# Reading a nanobody interface, substitution by substitution

The surface this nanobody covers combines an exposed strand with neighbouring loops and helices. It belongs to a putative transmembrane protein from Alphaproteobacteria, and the sequence shown may be a single domain. All structures and binding effects here are predicted; none are measured.

Target: MLSALNTARRSDGQGPLVISESLCRAALSHARDLAGQGLVGHRGTDGSTPAMRAPRTGFDGRVLGEVVARAPDHEVSVLRDWLDQPESRAVLLDPQARQMGVARHVTPDGMGWWVLLVGTGGDQG

Starting nanobody: QVQLVESGGGLVQAGGSLRLSCAASGRLEGIGFMGWFRQAPGKEREFVAVVLIGKPLTDYAHSVKGRFTISRDNAKNTVYLQMNSLKPEDTAVYYCAVIVGYNEHVVRTYWGQGTQVTVSS

The predicted pose of the binder on its target:
């Protein structure tokens, strides 16, 4: 995921992202929450937003956006679909973004629950 | 596309009150949440309070429950944070954040520049 996204960002004239372990943990927690809900969305079952969830796992920067998907596909297909939609593309190519976290949770039916976060100003690499 | 202007910060003695305001402007369609975060010197940014748009649901950090109240003026796209019984521990830069939901698959978060709150003992 990271390498493919950074290729797309470079082609758009943007700087590269680095993985934030804390954003990955936040992404995984939300992916599991979505799977439990059986729907896609940005609100946790506790009413939380992405900006509320990221500090819980130690991210000390600002969350700039979240993209989610429910798909059995491989990560390349999910990324391509996000880049093809204007609003999710704007999140992934945000000039201010410096960190990302991504996770997939797979349920017993084989469905993938994908969450990707972008942020800035974090000191977690 | 969304600009946030915070105001209402300042210096206040412990036990006092302040009211923060955050006015949102620009392309406002799809705002789902408005809220406040704060960052004290040398600490990580922390959640303070949030209000859902369209459903009058609020939430607060444990450390501010009963002392802080978030409210919204829908006509002005403005969110307020009433801060009562202020403590020195509340000293921080307070940031407004607005979440714009384009659809169930993507949201974007916009941040204000911050307003300083200083609570003296």
């Amino acid at each position: 995921m990271l390498s493919a996204l950074n290729t797309a960002r470079r082609s758009d004239g943007q700087g590269p992202l680095v993985i934030s372990e804390s954003l990955c943990r936040a992404a995984l927690s939300h992916a599991r929450d979505l799977a439990g809900q059986g729907l896609v969305g940005h609100r946790g079952t506790d009413g939380s937003t992405p900006a509320m969830r990221a500090p819980r796992t130690g991210f000390d920067g600002r969350v700039l956006g979240e993209v989610v998907a429910r798909a059995p596909d491989h990560e390349v297909s999910v990324l391509r679909d996000w880049l093809d939609q204007p609003e999710s593309r704007a999140v992934l190519l945000d000039p201010q973004a410096r960190q990302m976290g991504v996770a997939r949770h797979v349920t017993p039916d084989g469905m993938g629950w994908w969450v990707l976060l972008v942020g800035t100003g974090g000191d977690q690499g | 596309q969304v600009q946030l202007v915070e105001s209402g910060g300042g210096l206040v003695q412990a036990g006092g009150s302040l009211r923060l305001s955050c006015a949102a402007s620009g392309r406002l369609e799809g705002i789902g949440f408005m809220g406040w975060f704060r960052q004290a010197p040398g600490k990580e940014r922390e959640f303070v309070a949030v209000v859902l748009i369209g459903k009058p649901l609020t939430d607060y950090a444990h450390s501010v429950k009963g002392r802080f109240t978030i409210s919204r003026d829908n006509a002005k796209n403005t969110v307020y944070l009433q801060m009562n019984s202020l403590k020195p521990e509340d000293t921080a830069v307070y940031y407004c954040a607005v979440i714009v939901g384009y659809n169930e698959h993507v949201v974007r978060t916009y941040w204000g520049q911050g307003t300083q709150v200083t609570v003296s003992s």

Numbering runs sequentially along each chain, without an antibody scheme. Each round alters the incumbent, the best design so far.

## Round 1: H105Q

Problem: The binder's H105, in CDR3, touches target V40 and hydrogen-bonds to the backbone of target V68 through both backbone and side chain. Is H105Q a predicted upgrade?

Solution: No, more of a sidegrade, so the incumbent stays. Q105 keeps only the backbone bond, and binder V106 loses contact with target V91. The lost contacts appear to matter little.

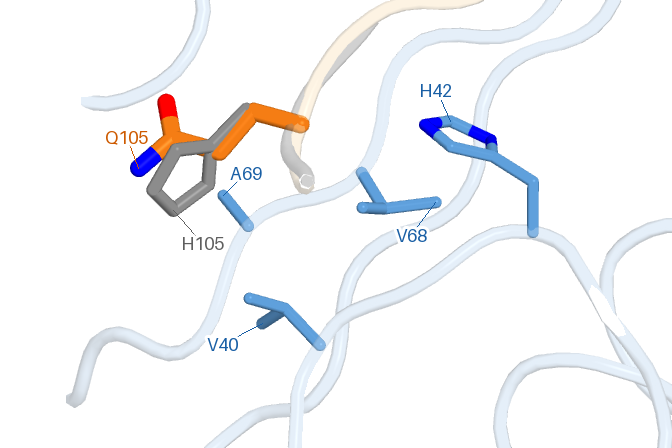
H105Q beside target V40, H42, V68 and A69, with the old side chain gray, the new one orange and target residues blue. Dashes in these pictures mark polar contacts in a single prediction; the text follows the consensus of the predictions, so the two can differ.

## Round 2: E104D

Problem: In CDR3, E104 rests against target V40 and makes a backbone hydrogen bond to target H42. Does predicted binding survive E104D intact?

Solution: Yes, intact, though the incumbent stays. D104 keeps both interactions, suggesting that the longer acid is unnecessary.

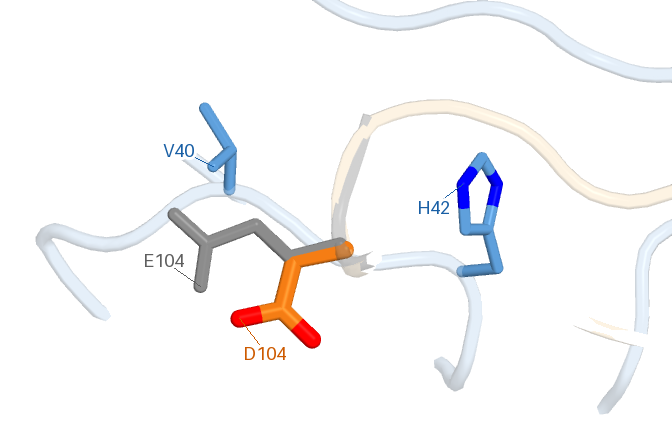
E104D beside target V40 and H42.

## Round 3: V106Y

Problem: CDR3's V106 nestles among target V67, E87, S88 and V91, with a backbone hydrogen bond to H42. Would the V106Y variant be expected to bind less well than the incumbent?

Solution: Yes, far less well, and it is dropped. No reliable binding arrangement emerges, probably because tyrosine is too large for this pocket.

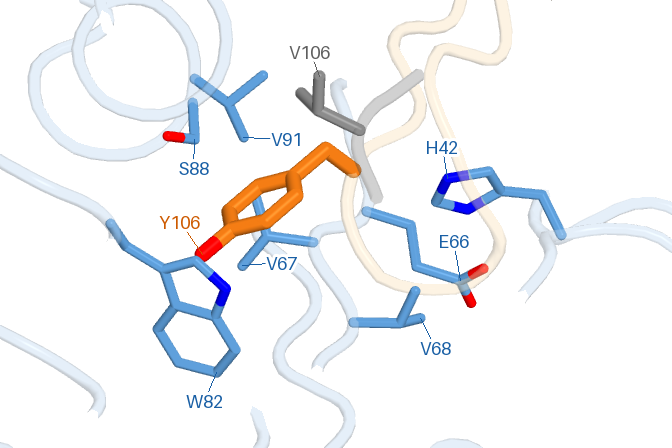
V106Y overlaid on the incumbent's pose, near target V67, W82, S88 and V91.

## Round 4: Y102D/R108V

Problem: Within CDR3, Y102 touches target E87, and R108 forms a salt bridge with target D94. True or false: the Y102D/R108V variant is predicted to bind less tightly than the incumbent.

Solution: True, much less tightly, and it is discarded. Its placement on the target is uncertain. An acid near E87 could be repelled, and valine cannot pair with D94, but this round cannot separate those effects.

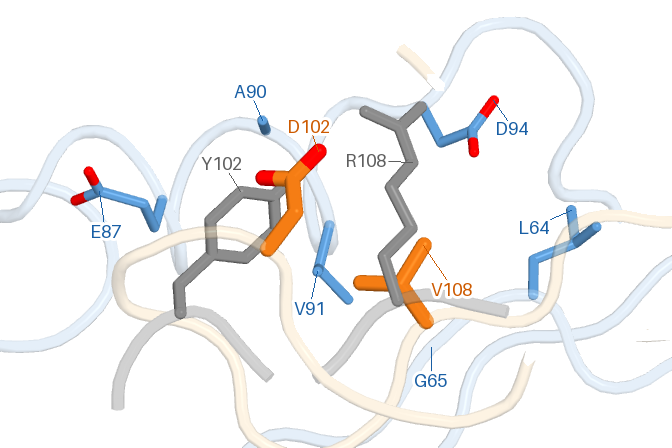
Y102D/R108V overlaid on the incumbent's pose, near target E87, V91 and D94.

## Round 5: V106I/R108G

Problem: Binder V106 occupies the pocket by target V67 and S88, while binder R108 pairs with target D94. Which direction does predicted binding move with V106I/R108G?

Solution: Sharply downward, so the incumbent stays. No dependable complex is modelled. Isoleucine may crowd the pocket, while glycine removes the charge and may loosen the loop; either could be responsible.

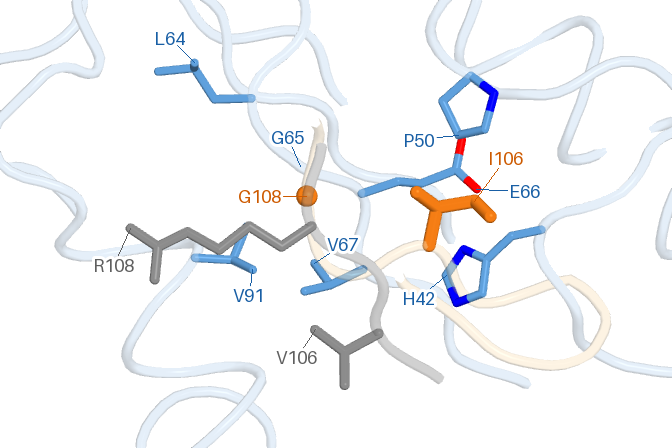
V106I/R108G overlaid on the incumbent's pose, near target H42, L64, V67 and V91.

## Round 6: I99L

Problem: I99, early in CDR3, lies against target T49. Is I99L a predicted upgrade?

Solution: Yes, an upgrade, and it is carried forward. L99 still touches T49, and framework Q39 gains a hydrogen bond to the backbone of target D60. Leucine's different branching may let the nanobody settle more comfortably.

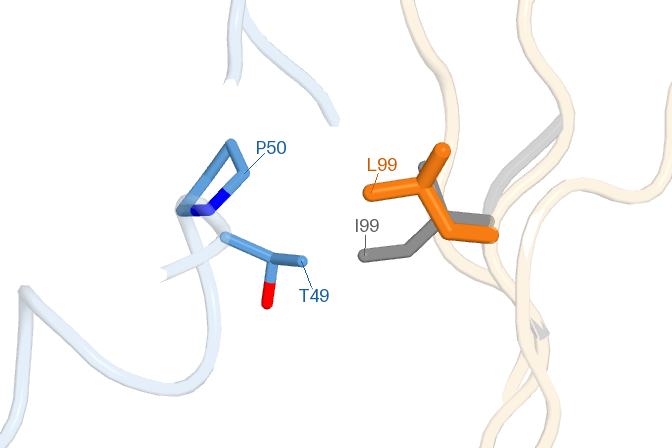
I99L beside target T49 and P50.

## Round 7: L52D

Problem: CDR2's L52 leans on R43 in a target loop. Does predicted binding survive L52D intact?

Solution: Yes, and it improves, giving a new incumbent. D52 forms a salt bridge with R43, and binder F33 regains its original contact with that arginine. An acid likely suits this positive neighbour better than a hydrocarbon does.

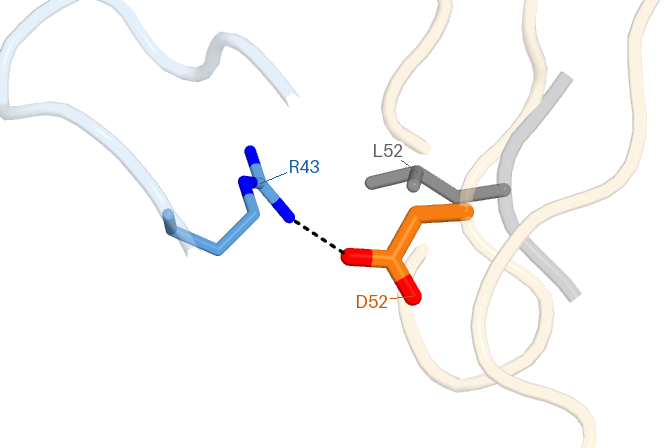
L52D beside target R43.

## Round 8: H105Q

Problem: With L99 and D52 in place, binder H105 still hydrogen-bonds to target V68 through backbone and side chain. Would the H105Q variant be expected to bind less well than this incumbent?

Solution: No, about as well, and it is not adopted. The backbone bond persists, the side-chain bond goes, and binder E104 loses contact with target V40. The histidine ring again seems dispensable.

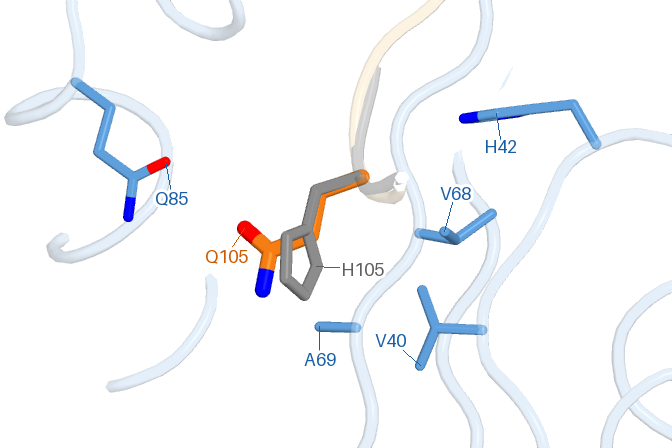
H105Q beside target V40, V68 and Q85.

## Round 9: F33A/V107Y

Problem: CDR1's F33 touches target R43 and T49. CDR3's V107 touches target H42 and E66, pairing backbones with the latter. True or false: the F33A/V107Y variant is predicted to bind less tightly than the incumbent.

Solution: True, far less tightly, and neither substitution is kept. A33 makes no lasting contact. Y107 retains the backbone bond and H42 contact but trades packing against E66 for target P50. A gap at 33, crowding at 107, or both could explain the loss.

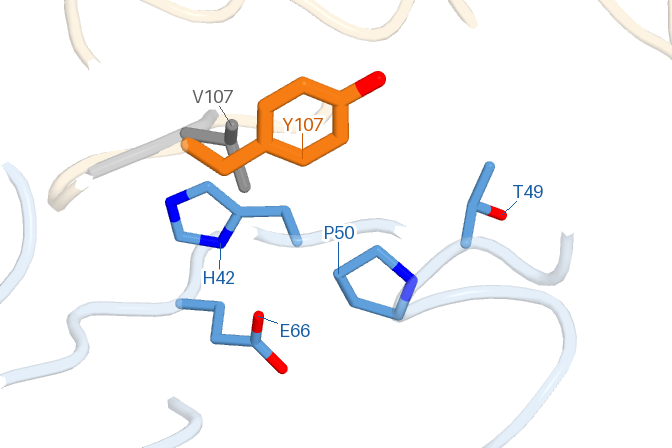
V107Y beside target H42, T49, P50 and E66.

## Round 10: H105F/V106Y

Problem: Binder H105 bonds to target V68, while binder V106 bonds to target H42 and contacts V67, E87 and S88. Which direction does predicted binding move with H105F/V106Y?

Solution: Steeply downward, and the incumbent stays. The variant cannot be placed with confidence. V106Y did this alone in round 3, so it is the likely cause; phenylalanine's effect remains unknown.

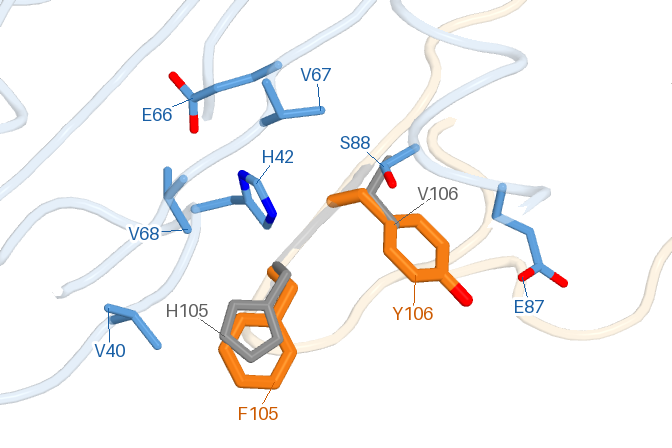
H105F/V106Y beside target H42, V67, V68, E87 and S88.

## Round 11: R108L

Problem: Binder R108 lies along target V91 and forms its salt bridge with target D94. Is R108L a predicted upgrade?

Solution: No, a large downgrade, so arginine stays. The variant finds no convincing position on the target. Leucine offers hydrophobic bulk without charge, which suggests that the salt bridge is an anchor.

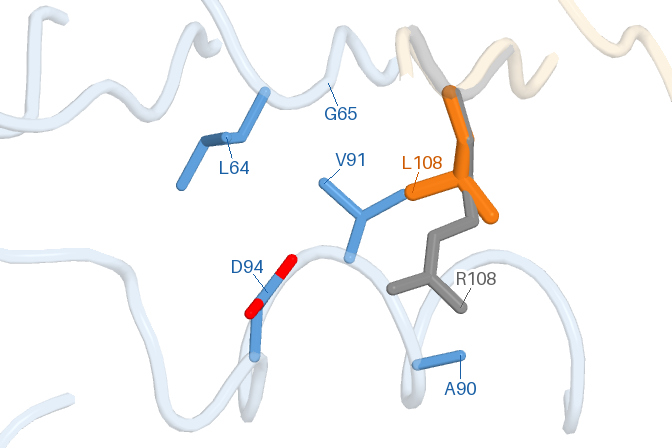
R108L beside target L64, V91 and D94.

## Round 12: F33V/H105Q

Problem: Binder F33 covers target R43 and T49, and binder H105 bonds to target V68. Does predicted binding survive F33V/H105Q intact?

Solution: Yes, and it improves; both substitutions are carried forward. V33 keeps the T49 contact, Q105 keeps the backbone bond, and binder E104 leaves target V40. H105Q alone was neutral on this incumbent, pointing to F33V or the combination. Valine may fit more easily, but the contacts do not explain the gain.

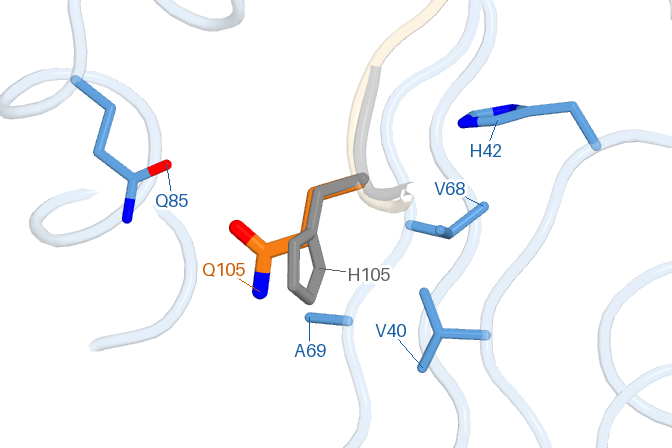
H105Q beside target V40, H42, V68 and Q85.

## Round 13: L99Y/Q105S

Problem: In CDR3, L99 touches target T49, and Q105 pairs backbones with target V68. Would the L99Y/Q105S variant be expected to bind less well than the incumbent?

Solution: Yes, much less well, and it is set aside. Y99 reaches target P50 as well as T49, and S105 retains the backbone bond, so contacts offer no clear explanation. Tyrosine may be too bulky, though serine could also contribute.

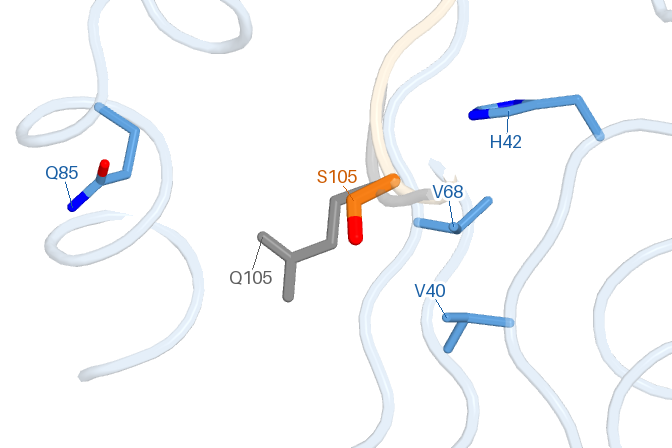
Q105S beside target V40, H42, V68 and Q85.

## Round 14: D52E

Problem: CDR2's D52 forms a salt bridge with target R43. True or false: the D52E variant is predicted to bind less tightly than the incumbent.

Solution: False; predicted binding is roughly equal, and D52 stays. E52 makes the same bridge, so charge seems to matter more than length.

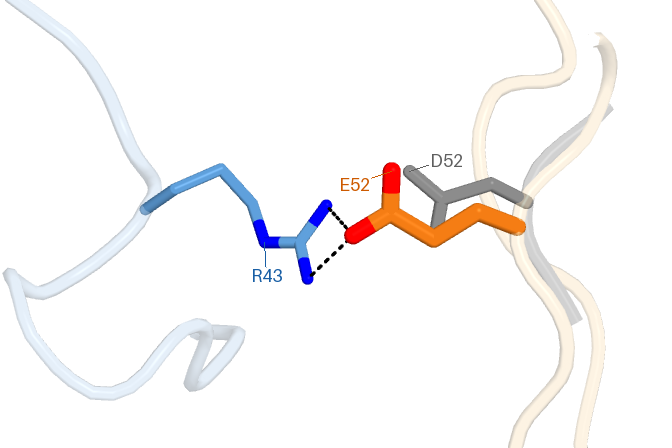
D52E beside target R43.

## Round 15: V106A

Problem: Binder V106 contacts target V67, E87 and S88, with a backbone hydrogen bond to H42. Which direction does predicted binding move with V106A?

Solution: Upward, and the substitution is kept. A106 gives up only V67. Elsewhere, binder V33, L99 and N103 gain contacts with target R43, P50 and E87, respectively. A smaller side chain may let the nanobody sit closer, consistent with the losses in variants carrying tyrosine or isoleucine here.

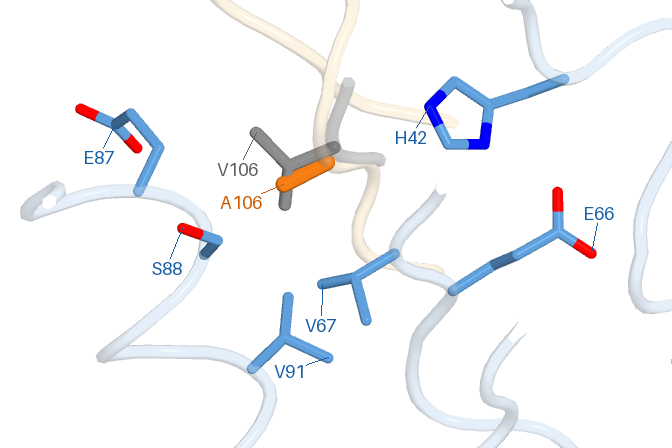
V106A beside target H42, V67, E87 and S88.

## What this target wants

The best design carries F33V/L52D/I99L/H105Q/V106A. It is predicted to bind far better than the starting nanobody, with a confidently modelled interface.

Final nanobody: QVQLVESGGGLVQAGGSLRLSCAASGRLEGIGVMGWFRQAPGKEREFVAVVDIGKPLTDYAHSVKGRFTISRDNAKNTVYLQMNSLKPEDTAVYYCAVLVGYNEQAVRTYWGQGTQVTVSS

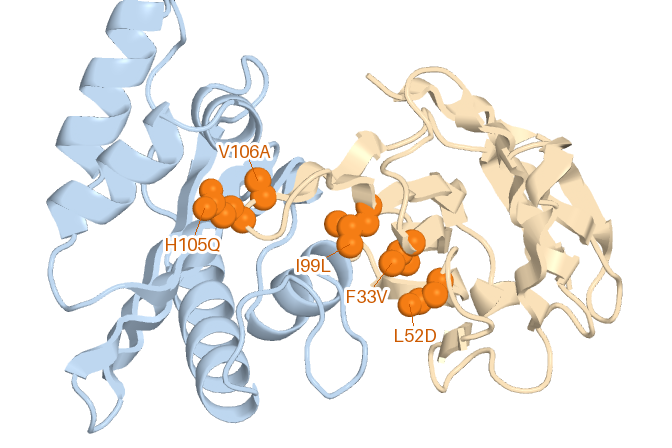
The final complex, with the target pale blue, the binder pale orange and side chains that differ from the start as orange spheres.

The predictions favor a CDR3 that runs along the target strand, with binder positions 105, 107 and 109 pairing backbones with target V68, E66 and L64. Binder F37, F47, V50 and W111 cover the hydrophobic patch at target A51 and M52, although no round varies them.

On the binder, the favored side chains are arginine at 108 facing target D94, either acid at 52 facing target R43, a small alanine at 106, and the moderate hydrophobes valine at 33 and leucine at 99. Position 104 accepts either acid, and 105 accepts histidine or glutamine.

The predictions argue most clearly against tyrosine at 106 and removing the charge at 108. Y102D, F33A/V107Y and L99Y/Q105S also warrant caution, though their substitutions are tested only in pairs.